# Sixteen Mutants at a Mixed Protein Surface

How does a small helical protein hold a surface that is greasy in one place and charged in another? That is the problem posed by one face of the VRR-NUC domain-containing protein. Nonpolar side chains lie beside lysines, an acidic residue sits close to an arginine, and the edge of a strand exposes backbone groups that can hydrogen bond. A binder has to cover the first, pair with the second and satisfy the third. The outcomes below come from computed predictions of the interface, not from measured affinities, and the structures are computed too.

Target sequence: MAIKTEAGEQEAVIQFCEYSGIDVIHIVNEGKRSARYGAELKRLGMRKGFPDLFVPIAKNGYHGLFIELKRDITSKPTKEQLTWIAKLNNAGYYATVCYGADAAIREIKNYFKENR

Binder, 76 residues, starting sequence: MSAVRVLLRQARRLMREMGVPEDSPQYQEMVADLEKMEAIARGQGDDDDDLDDEVVDLYMAIMARITEYADERRRR

Here is the predicted structure of the unmutated complex.
Amino acid sequence: MAIKTEAGEQEAVIQFCEYSGIDVIHIVNEGKRSARYGAELKRLGMRKGFPDLFVPIAKNGYHGLFIELKRDITSKPTKEQLTWIAKLNNAGYYATVCYGADAAIREIKNYFKENR
Amino acid sequence: MSAVRVLLRQARRLMREMGVPEDSPQYQEMVADLEKMEAIARGQGDDDDDLDDEVVDLYMAIMARITEYADERRRR
């Protein structure tokens, strides 16, 4: 049987959004690379710790939803990740850490909760 | 709002959403950690974005307790 991975959890979130008609963007900040290439990407605007998933839809007074997705509780968020979470909330976005796809889907459902 | 206060809000929200009973040992330990985070937040200015290792550790300890409670509930 399949063993849960962060990528598998992320795919489940993407699939939920797709069948629900919710736009979601994966912001690629991870991946193995040389120190030279990593420095080039930083000069071009890549930022360590920026959240993985962005829902670019304003709702309930928020400008959009960011999710830092972790496989489970054993995967600690970094200072950079938590700093970005805080900065994005202060800028008017809803930003949070989610441990597993079920938690992320719950946060997305809550973000879109009916307030017509 | 300072970075510490944002994390406090998120931890309190998750604690409420998971419904951890107030008479549980997990609840008491989480409250102790939240109070430590609150004390740190009071020592910071508004919009302070600095997080030290103590805050990260406290936040993670709270999240671990929430996870422990959720796992225990599923077994019952």

On the target, L82, I85 and A86 form the greasy part of a helix that also carries K79. The loop from I73 to P77 lies to one side, the strand residues Y94 to Y99 line the middle, and R106, E107 and N110 belong to another helix. The binder meets them with its helix 1, its helix 3 and the loop before helix 3. Each mutant is compared with the working design, the best found so far.

## 1. V6A, L7M, M60R

Does the mutant V6A, L7M, M60R weaken the interaction between the binder and the target? Yes, it is predicted to weaken it greatly, and the starting design stays in place. In that design, V6 and L7 on helix 1 cover target A86, N89 and L82, while M60 on helix 3 rests on K76 and P77. The mutant yields no trustworthy placement on the target, so its contacts cannot explain the loss or divide the blame among three mutations.

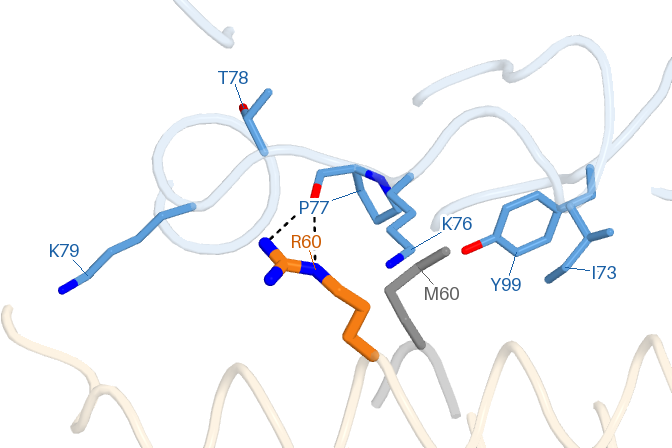
Close-up of M60R near target residues K76 and P77, with the old side chain gray, the new one orange and the target blue. Here and below, any dashes link polar atoms that lie close in one sampled model; a bond that most other predictions lack is treated as absent in the text.

## 2. E17V, D53F, Y59V

Estimate whether the mutant E17V, D53F, Y59V improves, impairs or maintains binding. It likely impairs it, by a large margin, so the working design is unchanged. There, D53 pairs with target K79, Y59 covers L82, and E17 sits near E107, which has the same charge. D53F removes a negative charge that faces a lysine, a plausible cost. Again the model finds no reliable pose, and the three mutations cannot be separated.

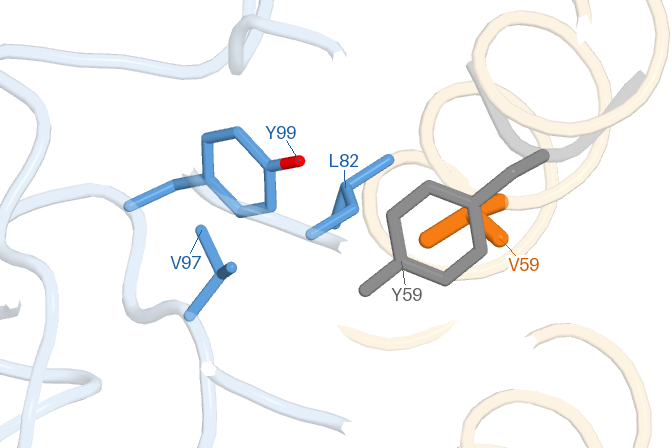
Close-up of Y59V near target residues L82, V97 and Y99.

## 3. E17Q

Classify the E17Q variant as affinity-enhancing, affinity-reducing or neutral toward the target. It is predicted to be affinity-reducing, so E17 stays. This is a puzzle: E17, on helix 1, lies near the like-charged E107, and glutamine relieves that repulsion. Yet Q17 makes only marginal contact with R106 and E107. The contacts do not explain the loss.

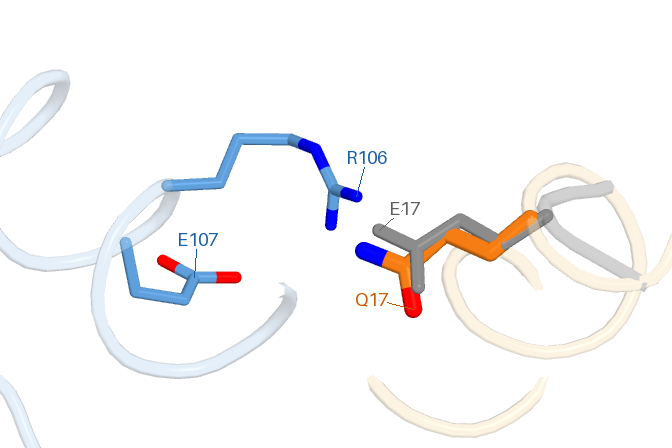
Close-up of E17Q near target residues R106 and E107, with the old binder laid onto the new pose.

## 4. L14K

Does L14K weaken the interaction between the binder and the target? No, the interaction is predicted to tighten, and K14 joins the working design. L14, on helix 1, only grazes E107. K14 forms a salt bridge with E107 and a hydrogen bond to T96. The likely reason is charge: a lysine suits an acidic neighbor better than a leucine does.

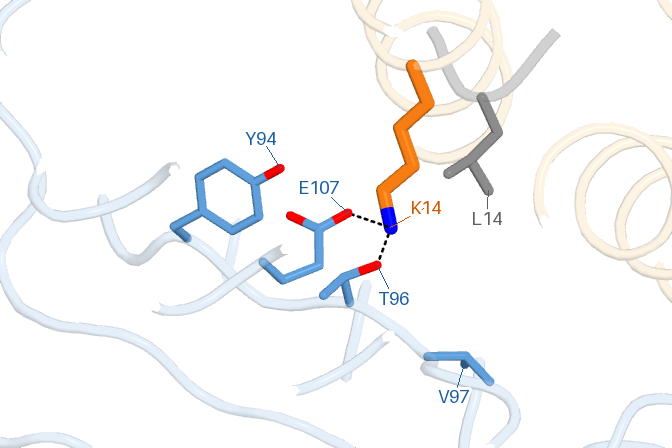
Close-up of L14K near target residues Y94, T96, V97 and E107.

## 5. V6E, D49S, D53L

Estimate whether the mutant V6E, D49S, D53L improves, impairs or maintains binding. It likely impairs it severely, and none of the three is kept. E6 still lies against target A86 and now N90, but L53 loses the salt bridge to K79, and S49, in the loop before helix 3, has no steady contact. The backbone hydrogen bond from M1 to N90 also goes. Losing the charge pair at K79 probably hurts, though the mutant cannot show how much each mutation contributes.

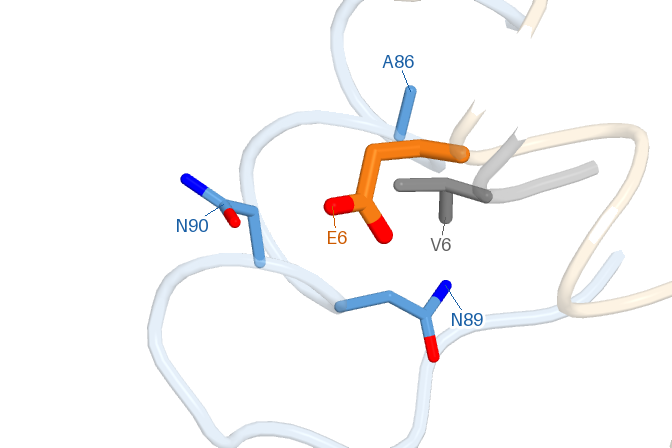
Close-up of V6E near target residues A86, N89 and N90.

## 6. A3V, K14R, M60R

Classify the A3V, K14R, M60R variant as affinity-enhancing, affinity-reducing or neutral toward the target. It is predicted to be affinity-reducing, so the working design keeps A3, K14 and M60. The new contacts look respectable. V3 covers A86, R14 keeps the hydrogen bond to T96 and the salt bridge with E107, and R60 bonds to the backbone of P77 while giving up its contact with T74. Nothing in this exchange clearly accounts for the loss.

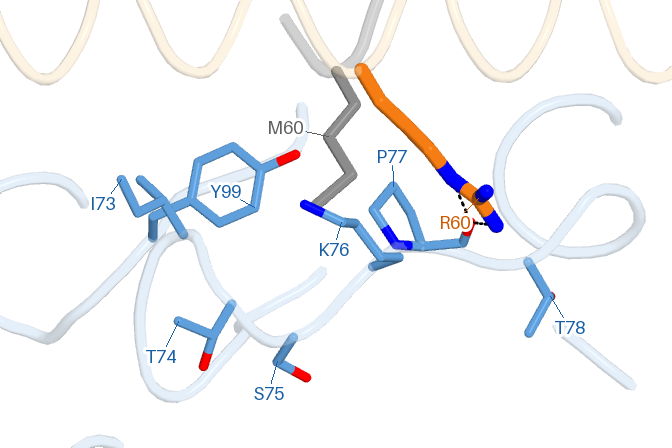
Close-up of M60R near target residues T74, K76 and P77.

## 7. R13W, K14R, V56H

Does the mutant R13W, K14R, V56H weaken the interaction between the binder and the target? Yes, the predicted weakening is large, and all three mutations are dropped. R14 again keeps its partners T96 and E107. W13, however, has little of R13's contact with Y94, and H56, on helix 3, no longer covers L82, though it gains a hydrogen bond to the backbone of P77. The salt bridge between binder D57 and target K76 is lost as well. A polar histidine is probably a poorer cover for L82 than valine, but the mutations were not tested apart.

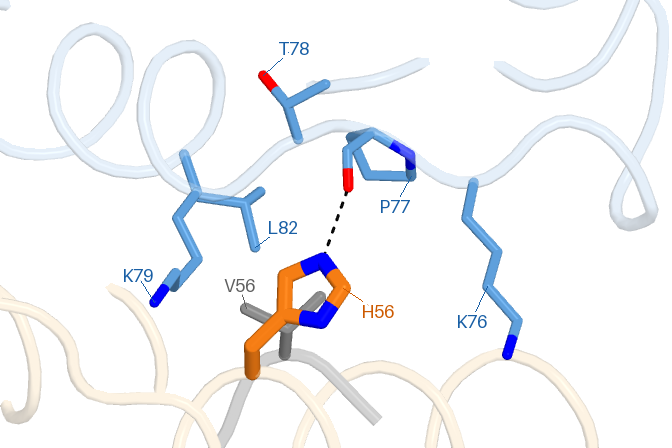
Close-up of V56H near target residues K76, P77, K79 and L82.

## 8. M60W

Estimate whether M60W improves, impairs or maintains binding. It likely improves it, and W60 enters the working design. M60 touches T74, K76 and P77. W60 keeps all three, adds S75 and Y99, and hydrogen bonds to the backbone of I73. The probable reason is size: the large aromatic ring covers more of this loop.

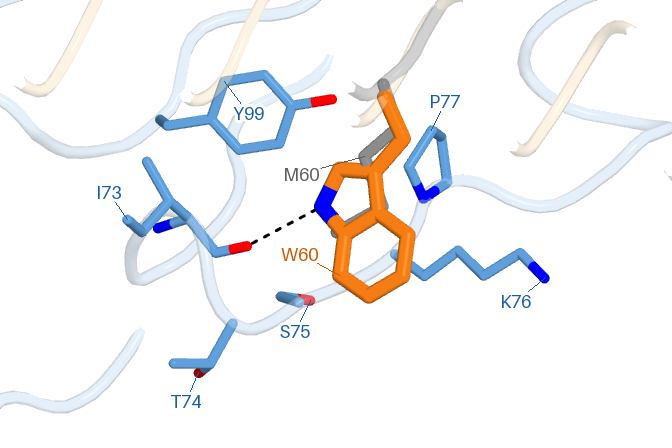
Close-up of M60W near target residues I73, T74, S75, K76, P77 and Y99.

## 9. A64V

Classify the A64V variant as affinity-enhancing, affinity-reducing or neutral toward the target. It is predicted to be neutral, and A64 remains for now. Both side chains, on helix 3, cover I73. Around them, W60 gains contact with I73 while E68 loses it, and V56 lets go of K76. These small exchanges may simply cancel.

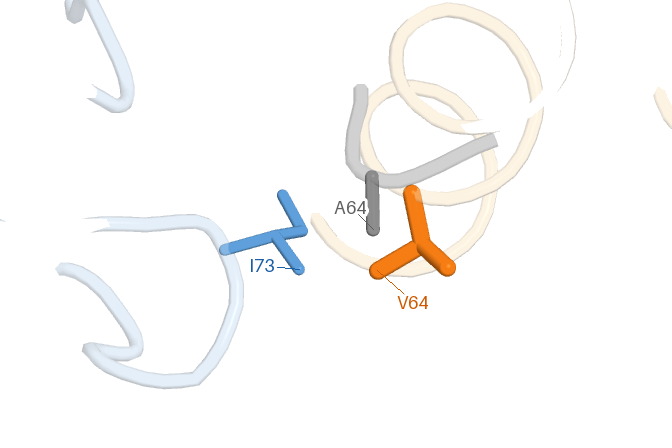
Close-up of A64V near target residue I73.

## 10. L51F

Does L51F weaken the interaction between the binder and the target? No, the interaction is predicted to be essentially unaffected, and L51 is retained. F51, in the loop before helix 3, still covers L82 and spreads onto K79 and T83, and its backbone hydrogen bonds to K79. Meanwhile D50 replaces D53 as the salt-bridge partner of K79. One acid stands in for another, which may be why so little changes.

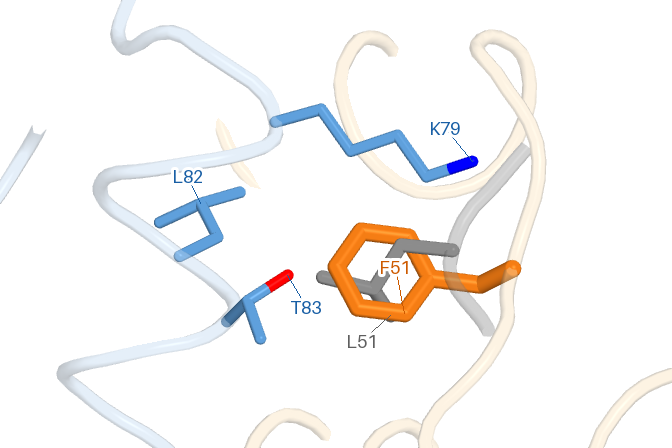
Close-up of L51F near target residues K79, L82 and T83.

## 11. K14H

Estimate whether K14H improves, impairs or maintains binding. It likely maintains it, and K14 stays. K14 has a salt bridge with E107 and hydrogen bonds to T96 and the backbone of V97. H14 gives these up but hydrogen bonds to E107 and lies against it. Keeping a polar link to E107 may be enough to hold the balance.

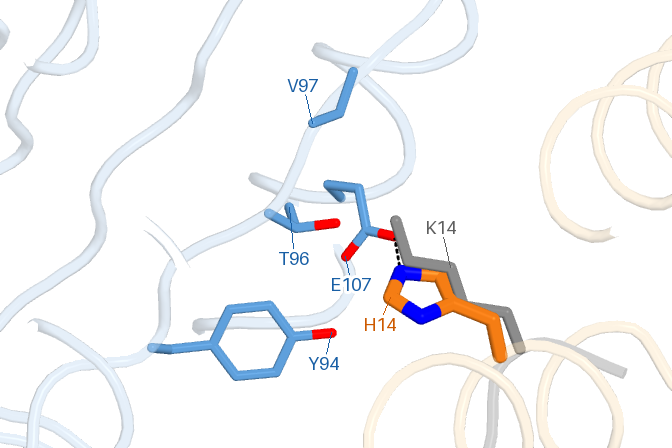
Close-up of K14H near target residues Y94, T96, V97 and E107.

## 12. M1T

Classify the M1T variant as affinity-enhancing, affinity-reducing or neutral toward the target. It is predicted to be neutral, and M1 is kept. The contact here is a hydrogen bond from the binder's backbone to N90, and it survives the mutation. Since the side chain does not make that bond, changing it probably matters little.

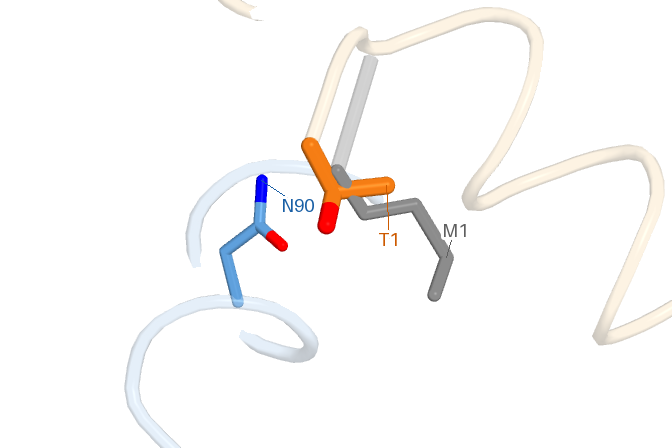
Close-up of M1T near target residue N90.

## 13. Q10H, M63G, R74E

Does the mutant Q10H, M63G, R74E weaken the interaction between the binder and the target? No, the interaction is predicted to tighten, and all three mutations are carried forward. H10, on helix 1, keeps Q10's hydrogen bond to the backbone of A95 and its contact with T96. G63 gives up most of M63's contact with Y99. On helix 3, R74 pairs with D102 but sits near the like-charged R106, whereas E74 forms a salt bridge with R106. Trading repulsion for attraction there is a plausible source of the gain, but the mutant does not isolate it.

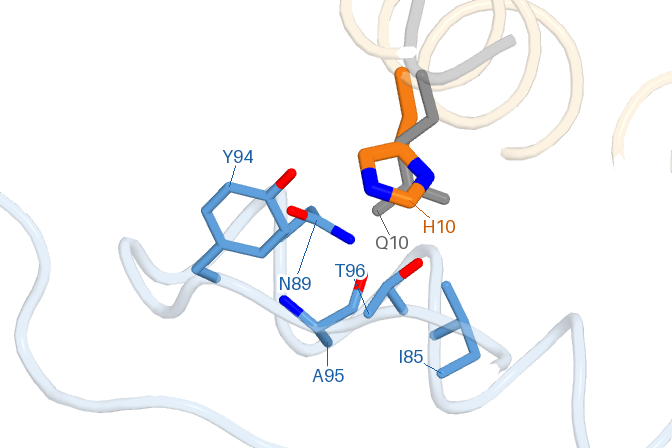
Close-up of Q10H near target residues Y94, A95 and T96.

## 14. E17D, D53A, D57E

Estimate whether the mutant E17D, D53A, D57E improves, impairs or maintains binding. It likely maintains it, and the working design is unchanged. E57 preserves the salt bridge with K76, as expected when one acid replaces another. But D17 loses E17's hydrogen bond to N110, and A53 loses the salt bridge with K79. Why these losses carry no predicted cost is not clear from the contacts.

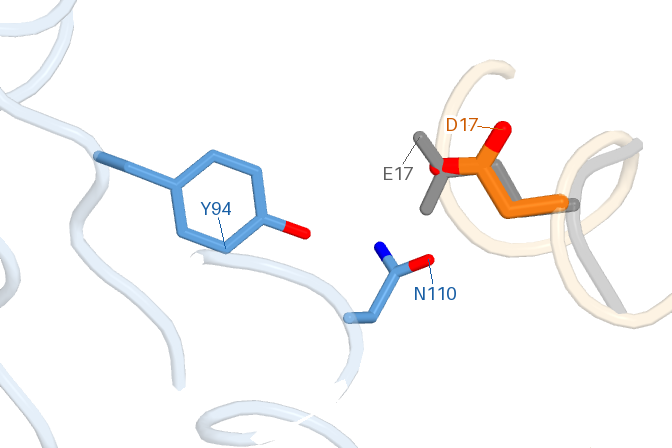
Close-up of E17D near target residues Y94 and N110.

## 15. E17V

Classify the E17V variant as affinity-enhancing, affinity-reducing or neutral toward the target. It is predicted to be neutral, so E17 remains. V17 cannot keep the side-chain hydrogen bond to N110, and W60 loses contact with T74. In return, H10 gains a hydrogen bond to T96, which may offset the loss.

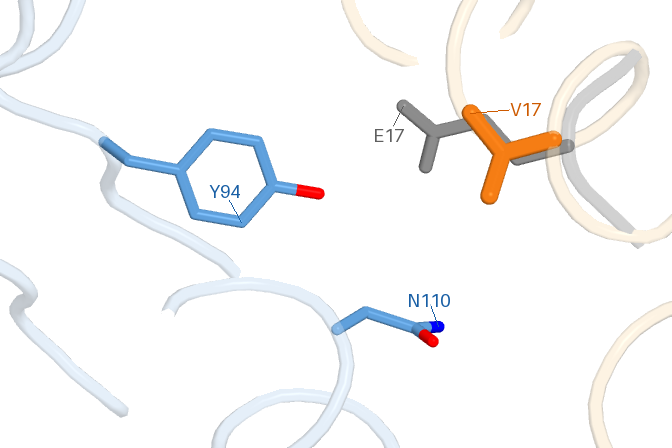
Close-up of E17V near target residues Y94 and N110.

## 16. M18Y, Y59F, A64V

Does the mutant M18Y, Y59F, A64V weaken the interaction between the binder and the target? No, the interaction is predicted to tighten, and all three mutations are adopted. M18, on helix 1, has no steady target contact, while Y18 hydrogen bonds to E107 and N110 and lies against E107. F59 still covers L82, and V64 still covers I73. A64V alone was neutral in an earlier working design, so the new polar contacts of Y18 are a likely contributor, although neither M18Y nor Y59F is tested alone.

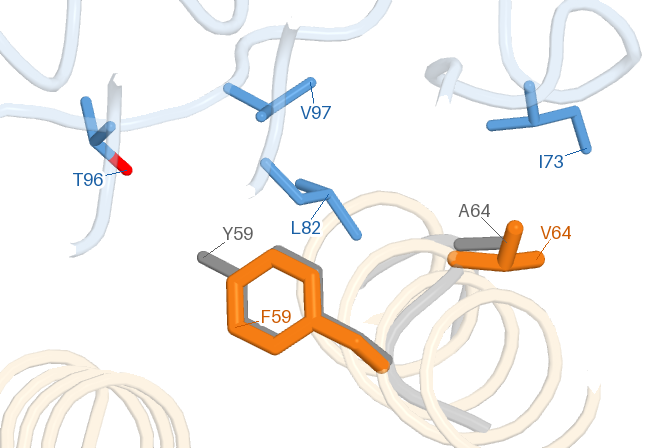
Close-up of Y59F and A64V near target residues I73 and L82.

## The final design

The last working design is the best of the series, and it is predicted to bind far better than the start. It carries Q10H, L14K, M18Y, Y59F, M60W, M63G, A64V and R74E.

Final binder sequence: MSAVRVLLRHARRKMREYGVPEDSPQYQEMVADLEKMEAIARGQGDDDDDLDDEVVDLFWAIGVRITEYADERERR

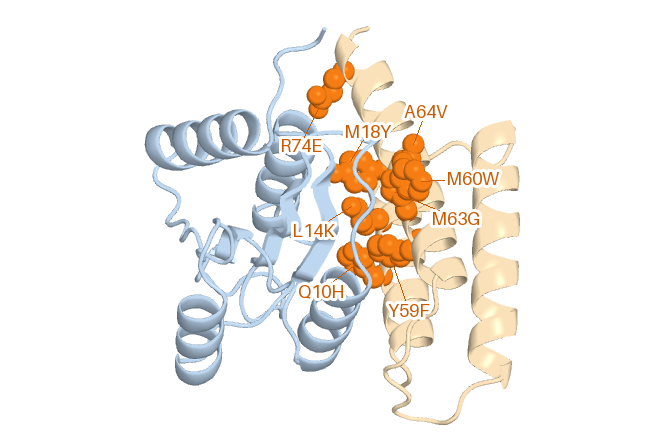
The whole final complex, with the target pale blue, the binder pale orange and the side chains that differ from the start shown as orange spheres.

## What this target wants from a binder

The predictions favor matching each patch with its own chemistry. Facing E107, position 14 gains from a lysine. Histidine holds level there, and arginine keeps the key contacts but appears only in losing combinations, so it is not judged on its own. Position 18 seems to suit a tyrosine that reaches E107 and N110, and position 10 a side chain that can hydrogen bond to the strand at A95.

Over the loop from I73 to P77, position 60 favors a broad aromatic. Tryptophan succeeds alone, while arginine appears in two losing combinations. Position 64 needs only a small nonpolar residue, alanine or valine.

Around L82, positions 51, 56 and 59 call for nonpolar cover. Leucine and phenylalanine are equivalent at 51, and phenylalanine at 59 belongs to a winning combination. Histidine at 56 and valine at 59 appear in losing ones. Near A86, V6 and L7 are best left alone, since the combinations that change them do badly, though none isolates either residue.

Acids suit the basic residues: D57 faces K76, while D71 and E74 face R106. D53 pairs with K79, yet its loss is tolerated in one combination, so that link looks helpful rather than essential. Position 17 is less settled: glutamine hurts in the starting design, but valine is neutral later.

What to avoid, then, is a like charge beside R106, a polar side chain over L82, and the assumption that more contacts always mean stronger predicted binding. Several mutants here break that last rule.